Biochemist: How does a nanobody grip a surface that mixes exposed aromatic rings with acidic side chains? The target is a DUF6984 domain-containing protein from Stenotrophomonas.

Target sequence: MSDESRLHDHECRRFLDPEEKGLVTVLIDKAGQLNLPTGWLDRVQVIPLDDGGMGSLRFLPLMKRERRMGRQAAEVCFVDDDGVGVIVTLNLDEDDFPFELDVWKTNFQPLVHGLKVP

Starting nanobody, numbered sequentially: QVQLVESGGSLVQPGGSLRLSCAASGRTSSIDIMGWFRQAPGKEREFVAAIDLSSGNTNYADSAKGRFTLSRDNTKNTVYLQMNSLKPDDTAVYYCAALTGDRKGLRALYFDYWGQGTQVTVSS

Structural biologist: It has to cover the rings without leaving charges unpartnered. Every structure and outcome here is computed, not measured. Each trial changes the template, the best binder so far.

Biochemist: The binder's CDR3 Leu106 rests against target Met54 and Phe108. True or false: L106G would cost binding.

Structural biologist: True, predicted binding falls. No reliable pose emerges; glycine probably leaves that hydrophobic patch uncovered.

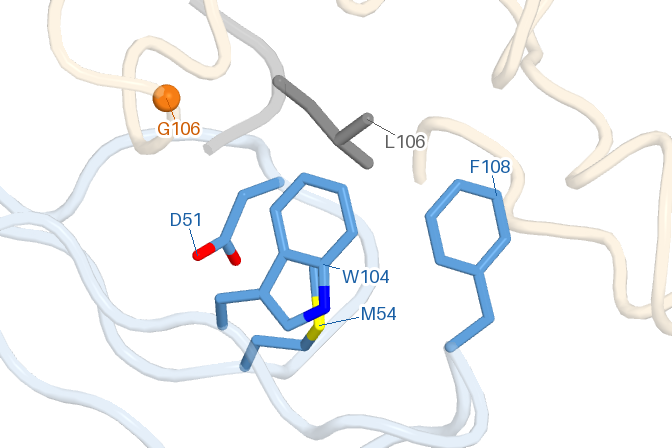
L106G overlaid on the template's pose near Met54 and Phe108, with the old side chain gray, the new orange and target residues blue. In every panel, a dashed line is a polar contact in that particular model; a bond that most other predictions lack is treated as absent in the text.

Biochemist: CDR3 Lys104 lies against target Trp104. Determine whether binding rises after K104F.

Structural biologist: No, it is predicted to fall. The pose is uncertain, but a rigid ring may suit this spot less than a flexible cation.

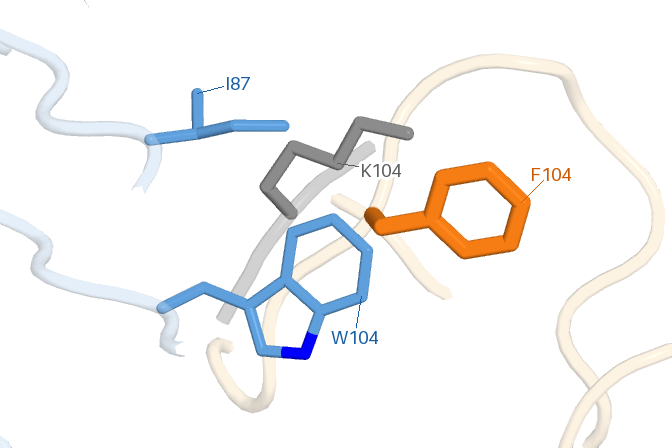
K104F beside target Ile87 and Trp104.

Biochemist: CDR3 Leu109 touches target Met69. With L109Y, would binding get stronger?

Structural biologist: Yes, much stronger in the model, and this becomes the template. Tyrosine keeps Met69, lies against target Glu100, and hydrogen-bonds to Asn91 and Glu100, although binder Arg107 loses its packing there. A ring tipped with a hydroxyl likely satisfies both greasy and polar neighbors.

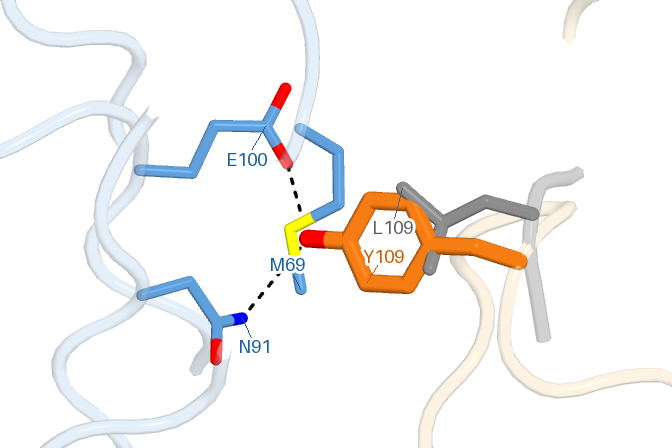
L109Y with target Met69, Asn91 and Glu100.

Biochemist: CDR3 Arg103 hydrogen-bonds to target Gln72 and Asn91. Does R103K gain or lose affinity?

Structural biologist: It gains predicted affinity and is carried forward. Lysine merely grazes Gln72, so the contacts don't explain the improvement.

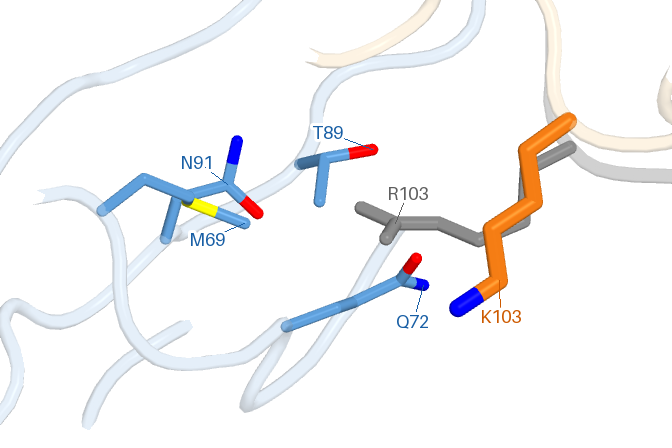
R103K near target Gln72 and Asn91.

Biochemist: CDR2 Ile51 brushes target Phe108, Lys104 meets target Trp104, and CDR3 Asp112 has no lasting contact. True or false: I51T, K104R and D112G together would cost binding.

Structural biologist: False; modeled binding improves, and all three join the template. Arg104 forms a salt bridge with target Glu75 and leans on Ile87, while Thr51 and Gly112 add no contacts. The bridge is a plausible cause, but this trial cannot separate the changes.

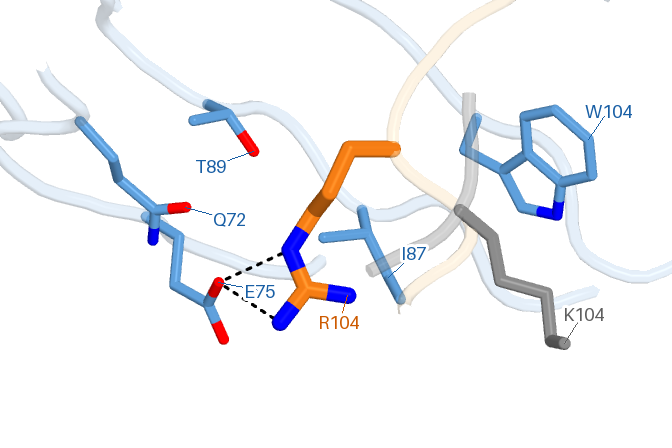
K104R near target Glu75, Ile87 and Trp104.

Biochemist: In CDR3, Arg104 pairs with target Glu75, Arg107 with Glu100, and Tyr110 hydrogen-bonds to Asn91 and Asp102. Determine whether binding rises after R104S, R107Y and Y110F.

Structural biologist: No, it falls sharply in the prediction, with no trustworthy pose. Stripping the acids of their partners could explain it, though no single change can be blamed.

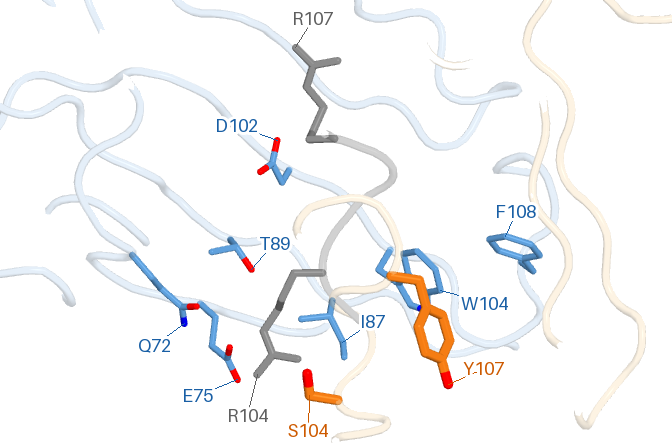
R104S and R107Y overlaid on the template's pose near target Glu75 and Asp102.

Biochemist: CDR3 Gly105 skims target Val103 and Trp104. Would G105T strengthen binding?

Structural biologist: No, it is expected to weaken. Threonine hydrogen-bonds to target Asp102, but the pose shifts, and binder Ile33 and Asp52 come off target Phe108. That rearrangement may outweigh the new bond.

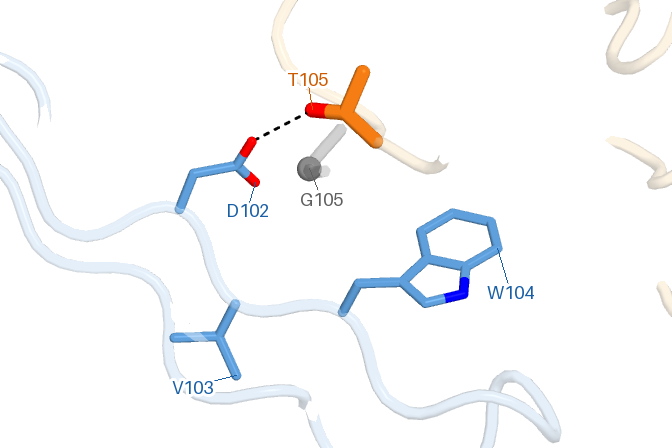
G105T beside target Asp102, Val103 and Trp104.

Biochemist: At the same glycine, does G105Y gain or lose affinity?

Structural biologist: Neither; predicted affinity is about the same, so glycine stays. Tyrosine spreads across target Ile87, Thr89, Asp102, Val103 and Trp104, hydrogen-bonding to Thr89. However, binder Asn57 and Asn59 lose bonds to the target backbone. There is room for bulk, but gains and losses seem to cancel.

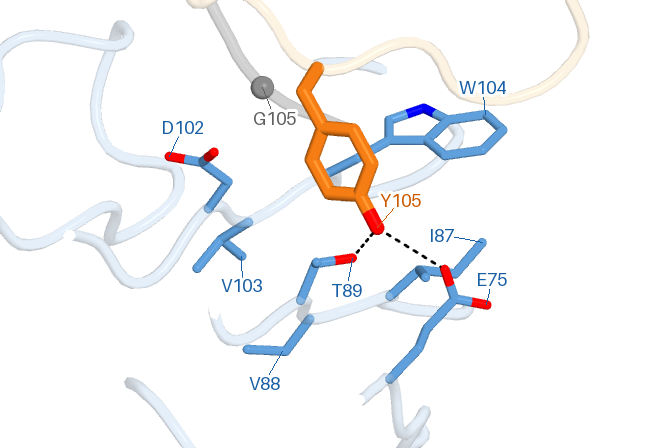
G105Y among target Ile87, Thr89, Asp102 and Trp104.

Biochemist: CDR1 Ile33 contacts target Trp104 and Phe108; in CDR2, Ala50 sits against Phe108 and Thr51 grazes it. True or false: I33L, A50K and T51I would cost binding.

Structural biologist: True, and the computed loss is large. Leu33 and Lys50 still reach Phe108, but Leu33 misses Trp104, Ile51 makes no stable contact, and binder Asn57 and Asn59 lose backbone bonds. Together the changes perhaps spoil the fit around Phe108.

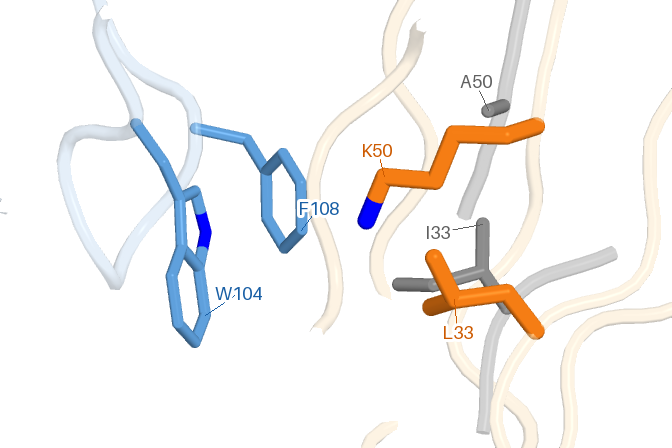
I33L and A50K with target Trp104 and Phe108.

Biochemist: In the template, Lys103 now lies against target Trp104. Determine whether binding rises after K103R.

Structural biologist: No, predicted binding falls. Arginine also meets Trp104, but binder Asn57 and Asn59 lose bonds to the backbone of target Asn107 and Phe108. Its larger head may subtly unsettle the interface, consistent with the earlier preference for lysine.

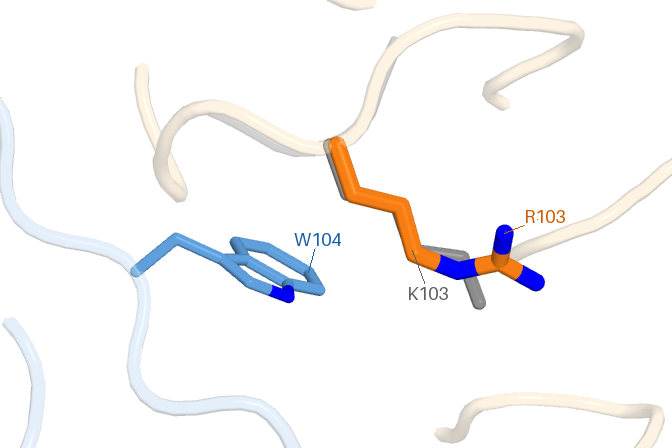
K103R beside target Trp104.

Biochemist: CDR2 Thr58 lightly touches target Phe108 and Gln109. Would T58S make binding stronger?

Structural biologist: No, modeled binding stays about level, and the template stands. Ser58 makes a backbone hydrogen bond to Gln109; threonine's methyl apparently matters little.

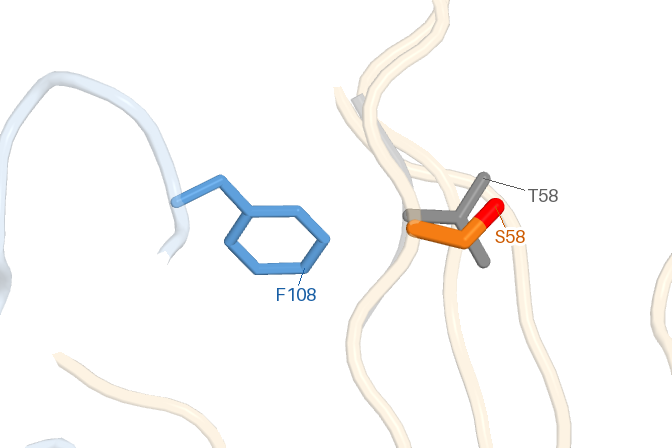
T58S near target Phe108.

Biochemist: Binder Arg107 lies along target Leu49 and bridges to Glu100, close to the target's positive Arg58. Does R107Y alone gain or lose affinity?

Structural biologist: It loses a great deal of predicted affinity, and no convincing pose remains. The salt bridge probably matters more than any repulsion from Arg58.

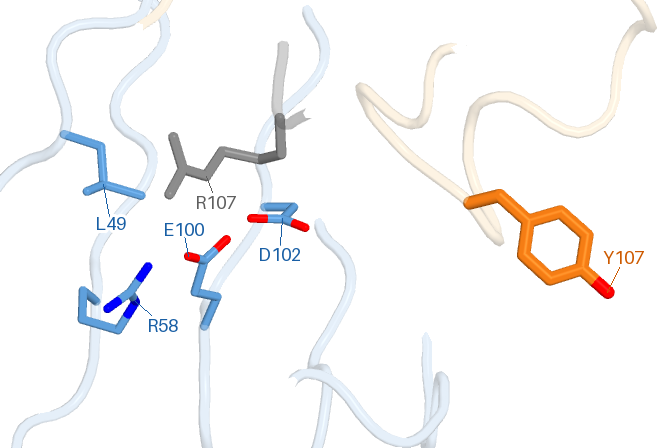
R107Y overlaid on the template's pose near target Leu49, Arg58 and Glu100.

Biochemist: Binder Thr51 and Gly105 make only glancing contacts, while Tyr109 hydrogen-bonds to target Asn91, Glu100 and Asp102. True or false: T51G, G105D and Y109F would cost binding.

Structural biologist: True, heavily, by prediction. Without a dependable pose I can only suspect the missing hydroxyl, or the new acid near target Asp102.

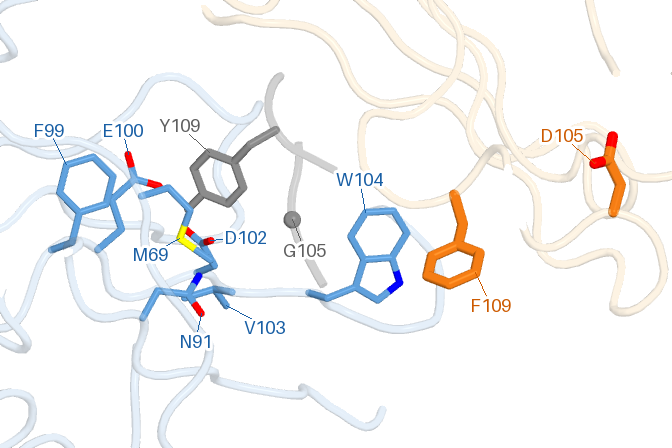
Y109F and G105D overlaid on the template's pose near target Asn91, Glu100 and Asp102.

Biochemist: Binder Ile33 covers the target's aromatic rings, and Arg107 and Tyr109 share target Glu100. Determine whether binding rises after I33V, R107D and Y109F.

Structural biologist: No, computed binding drops steeply and the pose is unresolved. Glu100 would lose its polar partners and face another acid, a likely penalty, though the changes are confounded.

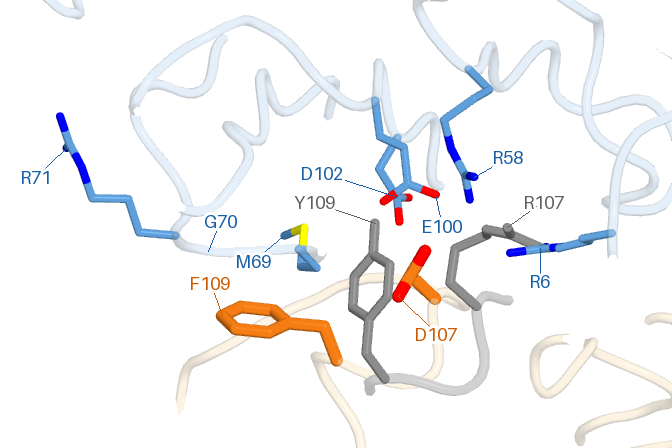
R107D and Y109F near target Arg58, Glu100 and Asp102.

Biochemist: Binder Tyr109 also rests on target Met69 and Glu100. With Y109R, would binding get stronger?

Structural biologist: No, it weakens in the model. Arginine keeps Met69 and forms salt bridges with target Glu100 and Asp102, but the Asn91 bond goes, and binder Ile33, Asp52 and Asn57 lose aromatic contacts. Charge alone seems not to replace tyrosine's fit.

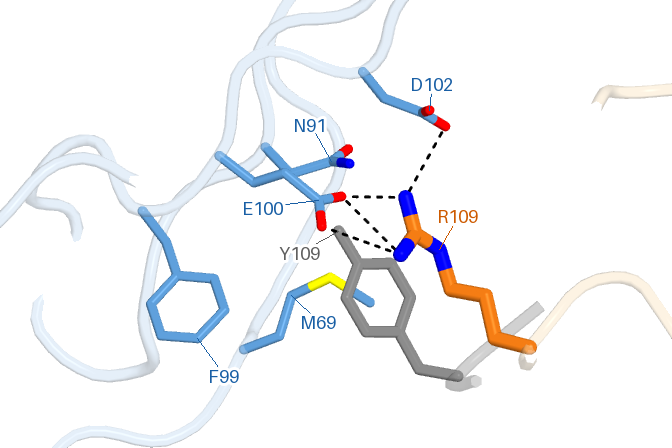
Y109R with target Met69, Asn91, Glu100 and Asp102.

Biochemist: Which design comes out best?

Structural biologist: The template carrying I51T, R103K, K104R, L109Y and D112G. It has a confidently modeled interface and is predicted to bind far better than the start.

Its sequence: QVQLVESGGSLVQPGGSLRLSCAASGRTSSIDIMGWFRQAPGKEREFVAATDLSSGNTNYADSAKGRFTLSRDNTKNTVYLQMNSLKPDDTAVYYCAALTGDKRGLRAYYFGYWGQGTQVTVSS

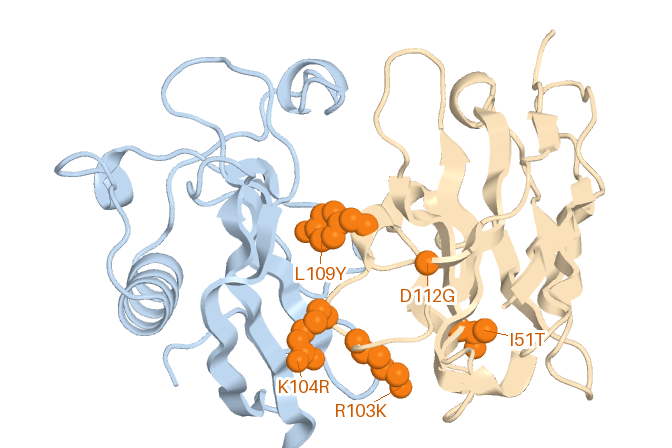
The final complex, target pale blue and binder pale orange, with side chains that differ from the start as orange spheres.

Biochemist: So what does this target want?

Structural biologist: The predictions favor hydrophobic cover for target Trp104 and Phe108, supplied by binder Ile33, Ala50 and Leu106, with Asn57 and Asn59 bonding to the nearby target backbone. On the acidic side, they favor Arg107 against target Glu100 and tyrosine at binder 109, reaching Met69, Asn91 and Glu100. Binder Tyr110 with target Asp102, and Arg104 with Glu75, complete the network, though neither is tested alone. Binder position 103 prefers lysine to arginine, and glycine suffices at 105.

They disfavor stripping the side chain from binder Leu106, putting aromatics at 104 or 107, and adding contacts that pull the binder away from the target's rings.